A nanobody against a LuxR-related transcriptional regulator

The target is a LuxR C-terminal-related transcriptional regulator from Actinomycetes, possibly a single domain of it: MSTNSRTASLDAPALSPRERQIMIEWILSDRKSDVCGKLHIAPGTMNSHLSRIREKYDRVGRPAPTKAALLARALQDGYLDLHQL

The starting nanobody, numbered sequentially along its chain, is: QVKLEESGGGLVQAGGSLRLSCAASGRTSSIKIVGWFRQTPGKERELVAAIRISDGSTHYADSVKGRFTISRDNAKSTVYLQMNSLKPEDTAVYYCAALLYGAPDFYWGPGTQVTVSS

Modelled complex:
């Protein structure tokens, strides 16, 4: 039973809850160090997660090489609402 | 597809005001969010303010809160950025950007220069 898709929606990547959290916090921050401090993670961990997030978007044909592109992805995929900004 | 055109940029003294306009044409009924970004040489574009077209909710970067106001006129398919109490560090090229339902990326206008002299 499929409820046939009635939308021509964009393919969403399979981001883990932690990846979504890091993506959102990066979008909301001016500096990666602020995200690292808030989430209590090392800079290398932050960079590895961001790389993996971008790789997952690449795999679904929606590359996000800039912070503005990540913002577009988060807004369209429903990970971020404008109120949270 | 949508086309965006900014206007209202220029030279202004610190403490002054400018109002930017972003006129949209094309598939304007599909616009979900309009944002203003700004860019200085050597840096990525940074978000300044955004508005969701369906309900008018807004967001502002901390550096502009209390000084800038984003607003919309849906009948004219136009979004505005009122910039008050301008500072030299507000000097940048300002870009209007629209995110459409179903589109993969922002559509960008060509940008308008704002220069704030001390």
């Amino acid at each position: 039973m499929s409820t046939n898709s009635r939308t021509a929606s964009l393919d969403a990547p399979a981001l883990s809850p932690r990846e979504r959290q890091i993506m959102i916090e990066w979008i909301l921050s001016d500096r990666k160090s602020d995200v690292c401090g808030k989430l209590h993670i090392a800079p290398g961990t932050m960079n590895s997660h961001l790389s993996r997030i971008r790789e997952k978007y690449d795999r679904v044909g929606r590359p996000a090489p800039t912070k503005a592109a990540l913002l577009a992805r988060a807004l369209q995929d429903g990970y971020l609402d404008l109120h949270q900004l | 597809q949508v086309k965006l055109e900014e206007s209202g940029g220029g030279l202004v003294q610190a403490g002054g005001s400018l109002r930017l306009s972003c006129a949209a044409s094309g598939r304007t009924s599909s616009i979900k969010i309009v944002g203003w970004f700004r860019q200085t040489p050597g840096k990525e574009r940074e978000l300044v303010a955004a508005i969701r077209i369906s309900d008018g909710s807004t967001h502002y970067a901390d550096s502009v809160k209390g000084r800038f106001t984003i607003s919309r006129d849906n009948a004219k398919s136009t979004v505005y950025l009122q910039m008050n109490s301008l500072k030299p560090e507000d000097t940048a090229v300002y870009y209007c950007a629209a995110l459409l339902y179903g589109a993969p990326d922002f559509y960008w206008g060509p940008g308008t220069q704002v220069t704030v002299s001390s």

All structures and effects described here are computed predictions, assessed where the proteins meet, and none has been measured.

The mutant I51M/S57T is predicted to bind more tightly than the starting nanobody and becomes the parent, the best design so far, on which further mutations are made. Both positions lie in CDR2 and graze the target's Leu82 before and after. Threonine, with its extra methyl group, also brushes the target's His83, but such light contacts hardly explain the gain.

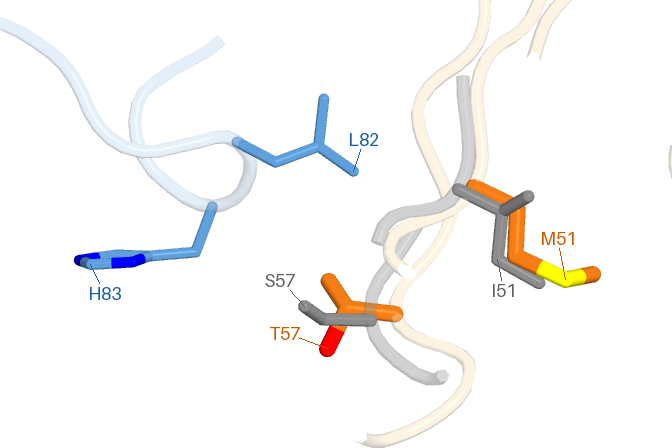
S57T and I51M near the target's Leu82 and His83, with old side chains in gray, new ones in orange and target residues in blue. In every panel, a dashed line is a polar contact in that particular model; the text counts only contacts that most of the models share.

R52S/L99G/G102S/P104A is predicted to bind far more weakly than the parent, and the mutant cannot be placed reliably on the target. In the parent, Arg52 forms a salt bridge with the target's Asp81, while in CDR3 Leu99 rests against its Ala72, Leu75 and Gln76, and the Pro104 backbone hydrogen-bonds to its Arg73. Losing leucine's bulk and proline's rigidity could both be costly.

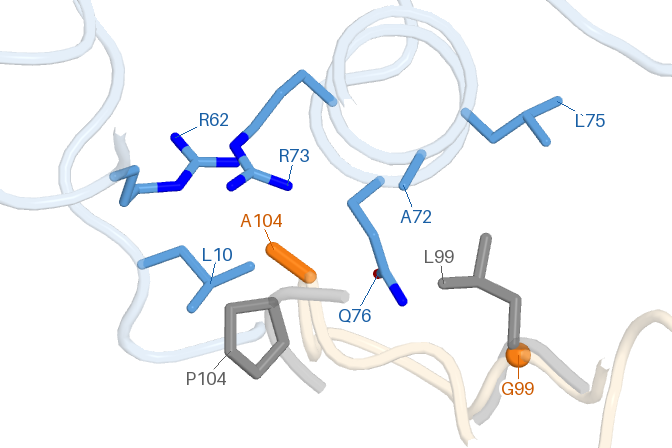
P104A and L99G, overlaid on the parent's pose, near the target's Ala72, Arg73, Leu75 and Gln76.

L99Y/G102L gives much weaker predicted binding. Tyr99 keeps leucine's partners, and the Leu102 backbone gains a hydrogen bond to the target's Gln76. However, the binder's Pro104 and Asp105 lose their hydrogen bond and salt bridge to the target's Arg73, and its Glu46 comes near the like-charged target residue Asp30. The larger side chains may displace CDR3.

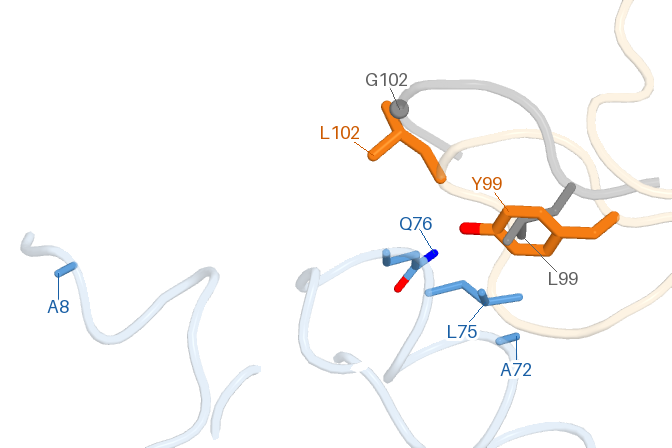
L99Y and G102L beside the target's Ala8, Ala72, Leu75 and Gln76.

With H59Y/L99A, predicted binding is far weaker, and no dependable complex emerges. The parent's His59, in CDR2, lies against the target's Leu82 and Leu85 and hydrogen-bonds to the Leu85 backbone. Tyrosine may not reproduce that geometry, and alanine at 99 offers much less hydrophobic surface.

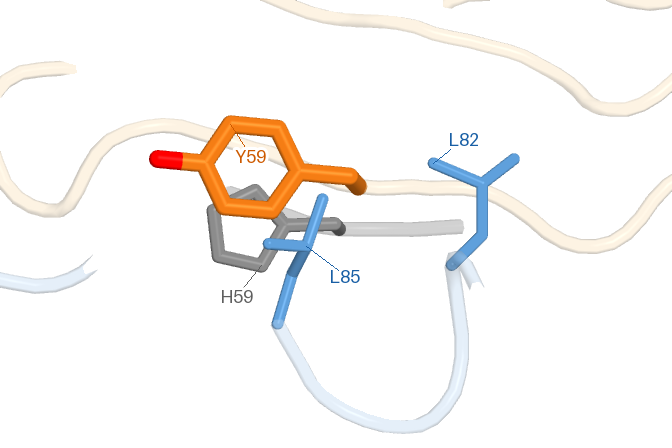
H59Y beside the target's Leu82 and Leu85.

R52F/G102S is predicted to bind more weakly. Phe52 exchanges the salt bridge for contact with the target's Leu82 and His83, while Ser102 loses glycine's faint touch on its Leu10 and Gln76. The binder's Phe37 reaches the target's Leu71 and its Thr57 hydrogen-bonds to His83, but Glu46 again approaches the target's Asp30. Added contacts evidently need not improve a design.

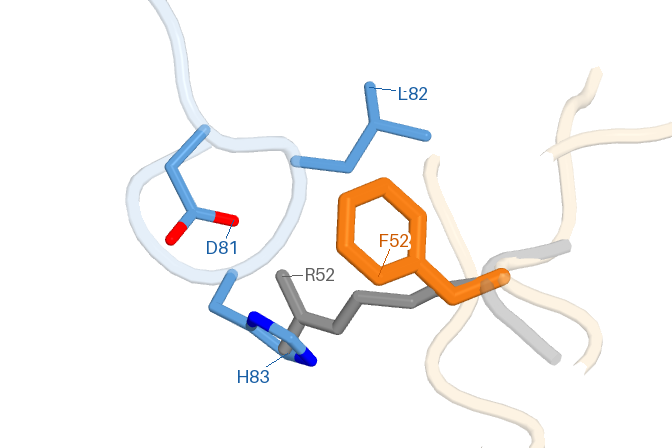
R52F with the target's Asp81, Leu82 and His83.

The mutant T57S/P104G is expected to bind much more weakly, and its position on the target is uncertain. Serine reverses an earlier mutation near the target's His83. Glycine frees the backbone that bonded to the target's Arg73, which may leave CDR3 too flexible.

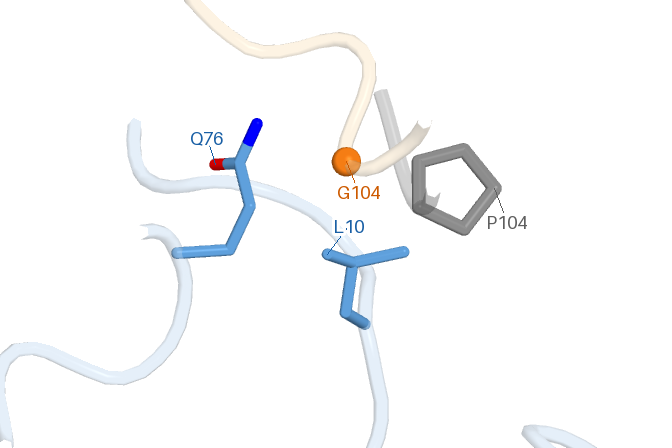
P104G, superimposed on the parent's pose, with the target's Leu10 and Gln76.

K32H/G102I weakens predicted binding. In CDR1, Lys32 donates a hydrogen bond to the backbone of the target's Leu75, whereas the shorter histidine only skims that residue. Ile102 finds no lasting partner, and the binder's Phe37 and Glu46 again approach the target's Leu71 and Asp30, respectively.

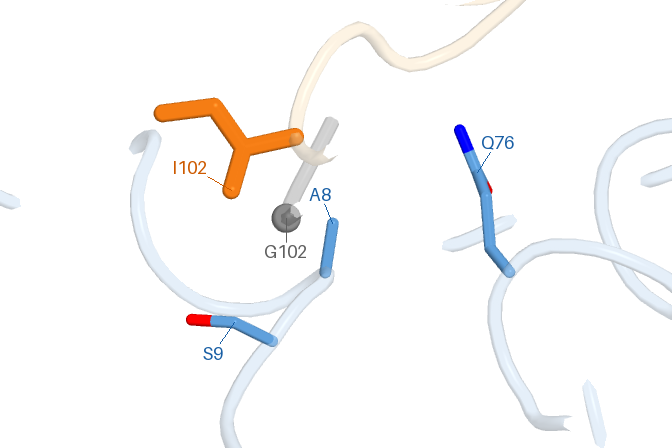
G102I near the target's Ala8, Ser9 and Gln76.

For L100R/F106N the prediction is far weaker binding, without a trustworthy pose. The parent's Leu100 bonds to the target's Gln76 through its backbone, which arginine could in principle do too. Phe106, however, covers the target's Leu71 and Ala72 with its ring, and a small polar asparagine seems a poor substitute on that nonpolar surface.

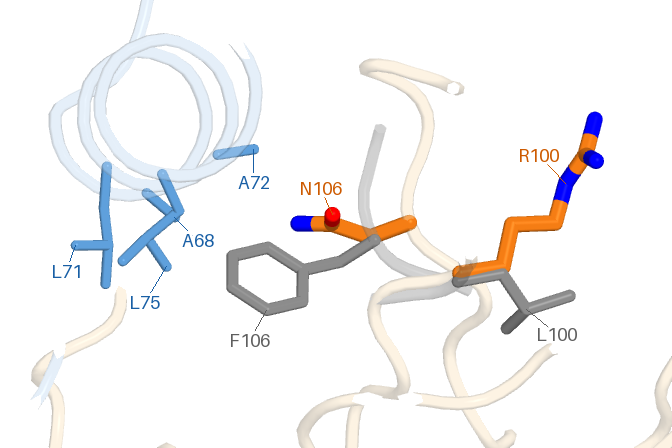
F106N and L100R, overlaid on the parent's pose, with the target's Ala68, Leu71, Ala72 and Leu75.

A50M/R52S is predicted to bind more tightly and becomes the new parent. In CDR2, Ala50 contacts only the target's Leu82, whereas the long, flexible methionine spans Leu82 and Leu71. The binder's Ile33 now meets Leu82 as well, and framework residues Phe37 and Leu47 meet Leu71. This broader hydrophobic contact appears to outweigh the loss of the Arg52 salt bridge and of the binder's His59 contacts with Leu82 and the Leu85 backbone.

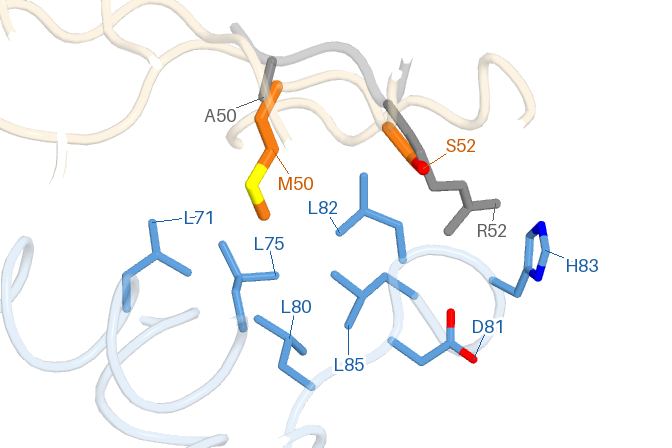
A50M and R52S among the target's Leu71, Leu75, Asp81, Leu82 and His83.

I33S/G102Q/D105S/F106L is predicted to bind far more weakly than this parent and yields no convincing complex. The mutations shrink the side chains lying against the target's Leu82 (Ile33) and its Leu71 and Ala72 (Phe106), remove the charge that pairs with its Arg73 (Asp105), and replace a loop glycine. Their separate costs are unknown.

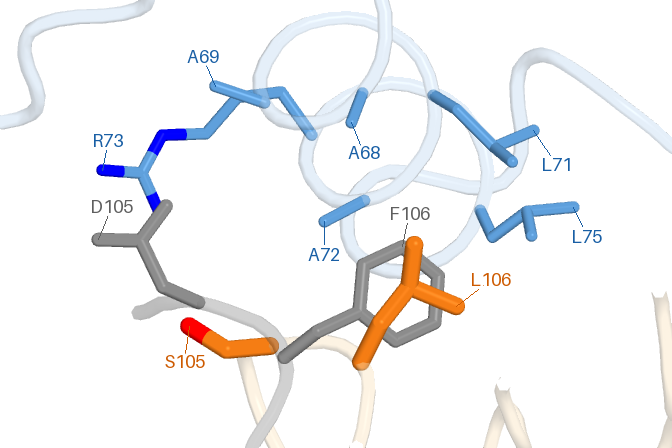
F106L and D105S facing the target's Leu71, Ala72 and Arg73.

Predicted binding is also much weaker for K32D/M50A/S52F/T57S, and the nanobody shifts on the target. Asp32 loses the bond to the target's Leu75 backbone, as expected of a side chain that cannot donate one. Ala50 gives up the target's Leu71, and Ser57 its Leu82, although Phe52 settles against Leu82. The binder's Ile33, Asp55 and Leu100 also lose contacts.

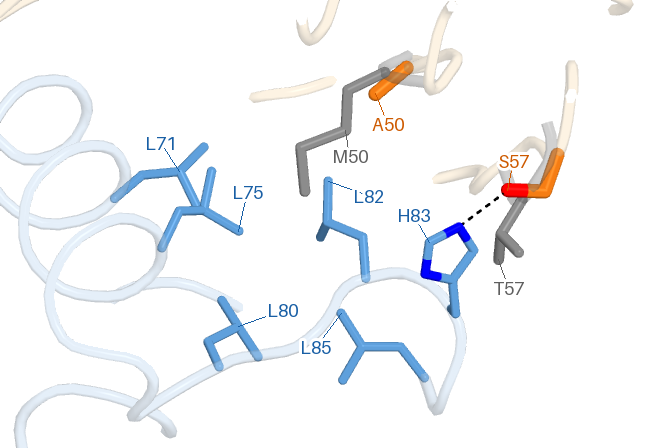
M50A and T57S with the target's Leu71, Leu75, Leu82 and His83.

M50A/T57S on its own is predicted to bind more weakly. Ala50 retains the target's Leu82 but cannot reach its Leu71. In this parent Thr57 lies against the target's Leu82 and His83 and hydrogen-bonds to the histidine, while serine keeps only the side-by-side contact with His83. Threonine's methyl group may both fill space and orient the hydroxyl.

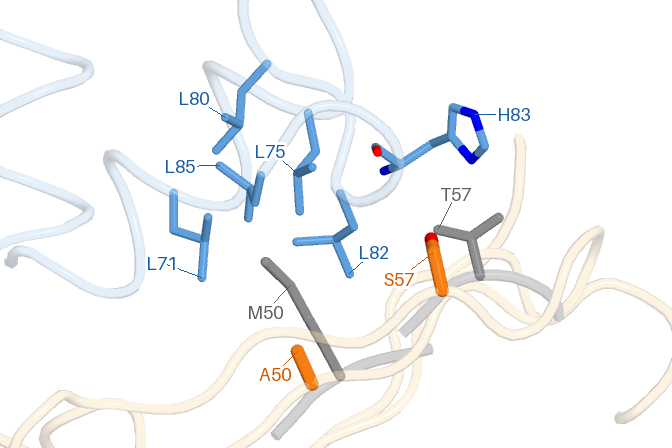
M50A and T57S beside the target's Leu71, Leu82 and His83.

D55Q/F106Y brings a large drop in predicted affinity. Gln55, in CDR2, loses aspartate's hydrogen bond to the target's His83. Tyr106 leaves the target's Leu71 for its Ala69 and Arg73, still touching Ala72. The binder's Asp105 loses its salt bridge, and its Trp108 parts from the target's Ala68, suggesting that the added hydroxyl unsettles neighboring contacts.

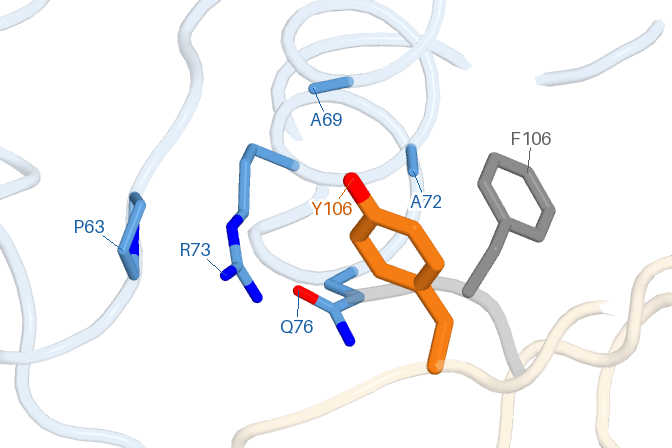
F106Y near the target's Ala69, Ala72 and Arg73, with the parent laid onto the mutant's pose.

K32F/F106Y is expected to bind more weakly. Phe32 cannot hydrogen-bond to the target's Leu75 backbone. Here Tyr106 bonds to the backbone of the target's Ala68 and Ala72, but again leaves Leu71, as does the binder's Phe37. Its Leu99 and Leu100 also lose the target's Gln76. New hydrogen bonds apparently fail to repay these losses.

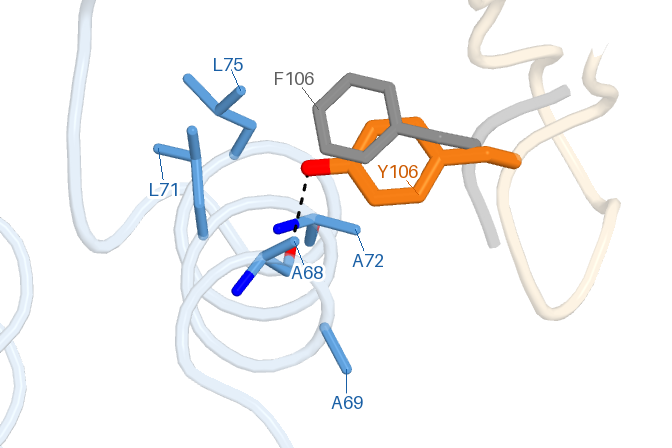
F106Y beside the target's Ala68, Leu71 and Ala72.

With M51I/P104N, the model predicts far weaker binding and cannot settle on a pose. Met51 only brushes the target's Leu82, and isoleucine was accommodated there in the starting design. Suspicion therefore falls more on the loss of proline, whose ring may hold the CDR3 backbone toward the target's Arg73.

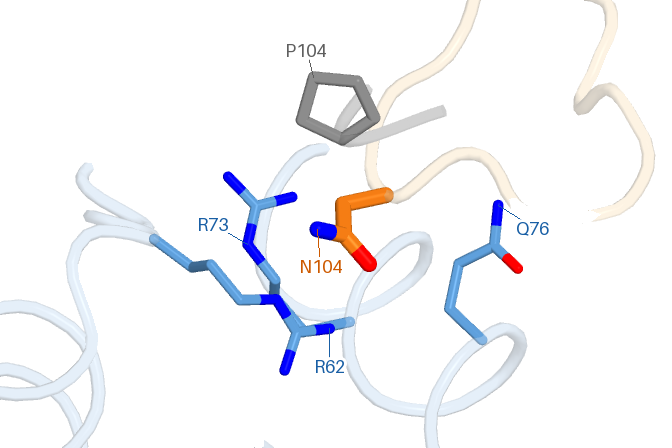
P104N, superimposed on the parent's pose, near the target's Arg62, Arg73 and Gln76.

T57S/P104G, now made in the current parent, is again predicted to bind much more weakly, with no reliable placement. Serine at 57 still allowed a defined complex in other mutants, which points to Pro104 as the more important loss.

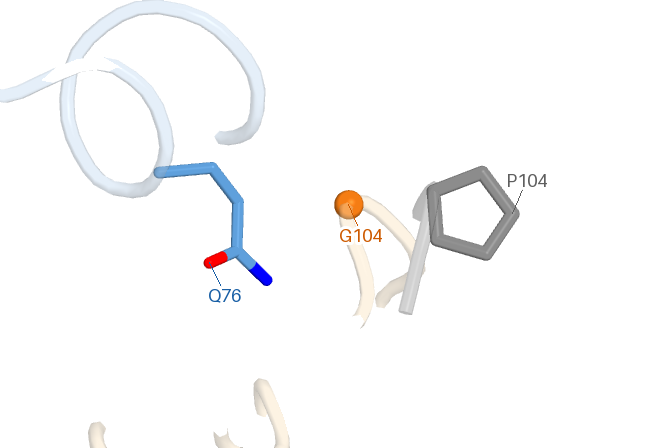
P104G, overlaid on the parent's pose, beside the target's Gln76.

I33F/S52L/I53M/S54E is predicted to bind more tightly and is carried forward. Ile33 contacts the target's Leu82, whereas the larger phenylalanine bridges Leu82 and Leu75. The binder's Met50 also reaches Leu75, although its Lys32 loses the bond to that residue's backbone. Leu52 only grazes the target's Leu82 and His83, and positions 53 and 54 make no persistent contact before or after. Fuller coverage of the leucines is a plausible cause, though no mutant isolates it.

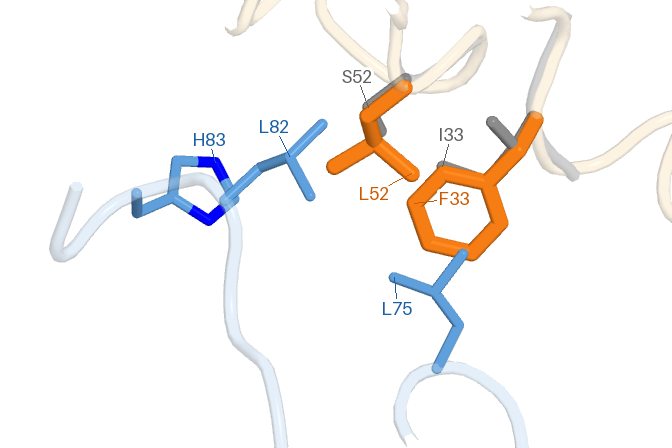
I33F and S52L with the target's Leu75, Leu82 and His83.

Against this parent, G102K/D105Y is predicted to bind far more weakly, and its pose is unresolved. Tyrosine cannot replace the salt bridge from Asp105 to the target's Arg73. Lysine adds bulk and positive charge where glycine just brushed the target's Leu10.

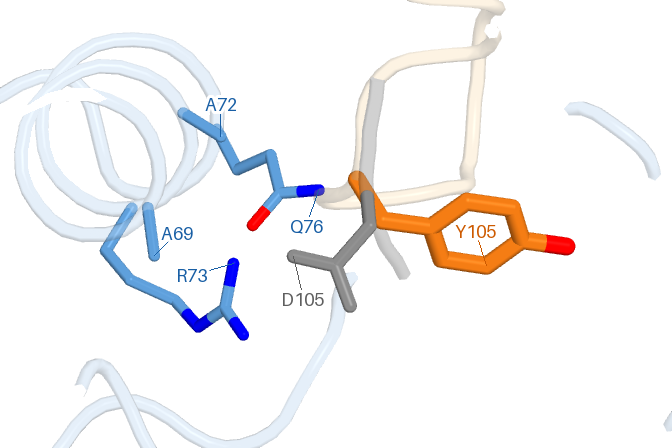
D105Y, laid onto the parent's pose, near the target's Ala69, Arg73 and Gln76.

S30T/L52I/L99P/D105N likewise gives much weaker predicted binding and no credible complex. The binder's positions 30 and 52 contribute little direct contact, so the CDR3 mutations are likelier causes. Proline constrains the backbone and removes the leucine that lay against the target's Ala72, Leu75 and Gln76, while asparagine keeps aspartate's shape without the charge that complements Arg73.

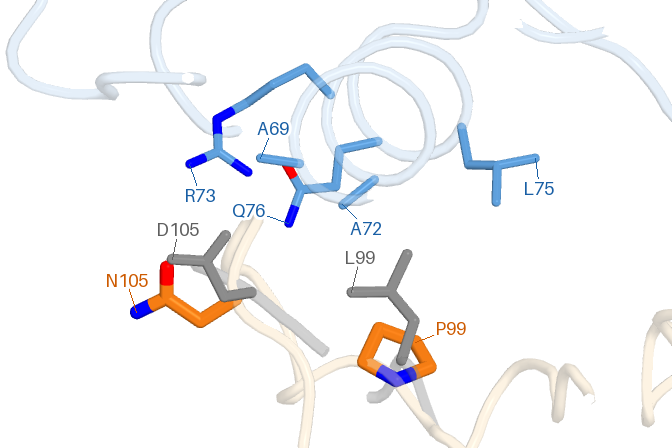
L99P and D105N, overlaid on the parent's pose, with the target's Ala72, Arg73, Leu75 and Gln76.

The best design carries I33F/A50M/I51M/R52L/I53M/S54E/S57T relative to the start. It has a confidently modelled interface and is predicted to bind far more tightly than the starting nanobody: QVKLEESGGGLVQAGGSLRLSCAASGRTSSIKFVGWFRQTPGKERELVAMMLMEDGTTHYADSVKGRFTISRDNAKSTVYLQMNSLKPEDTAVYYCAALLYGAPDFYWGPGTQVTVSS

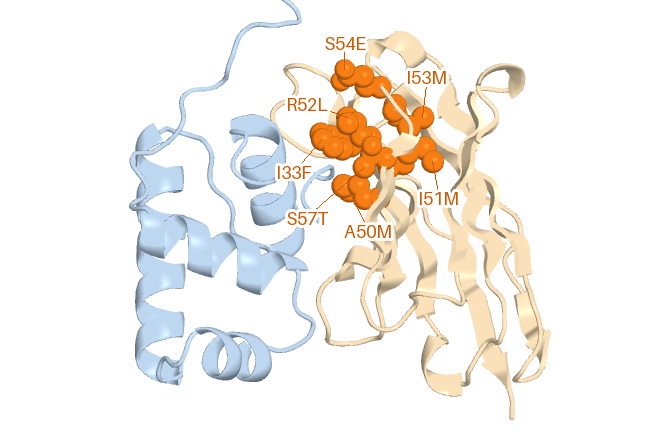
The final complex, with the target in pale blue, the binder in pale orange and the side chains that differ from the start as orange spheres.

The predictions favor a binder that covers the target's Leu71, Leu75 and Leu82 with sizable nonpolar side chains. Phe33 and Met50 lie across Leu75 and Leu82, Leu99 meets Leu75 and Ala72, and Phe37, Leu47 and Phe106 gather on Leu71. Around them, the binder's Trp108 rests on the target's Ala68, and its His59 on Leu28 and Leu85.

The favored polar partners are an acidic Asp105 for the target's Arg73, Asp55 and Thr57 for its His83, and framework Glu44 for its Lys67 backbone. The CDR3 backbone at Ala103 and Pro104 bonds to the target's Gln76 and, through Pro104, to Arg73. The binder's original Arg52 salt bridge and Lys32 hydrogen bond appear dispensable when hydrophobic coverage grows.

The predictions argue against shrinking the binder's Met50 or Thr57, making position 106 more polar, removing the charge at 105, or replacing Leu99, Gly102 or Pro104. Because every mutant carries several mutations, these preferences are inferred from recurring patterns. Above all, they favor leaving CDR3 intact while CDR1 and CDR2 fill out the contact with the target's leucines.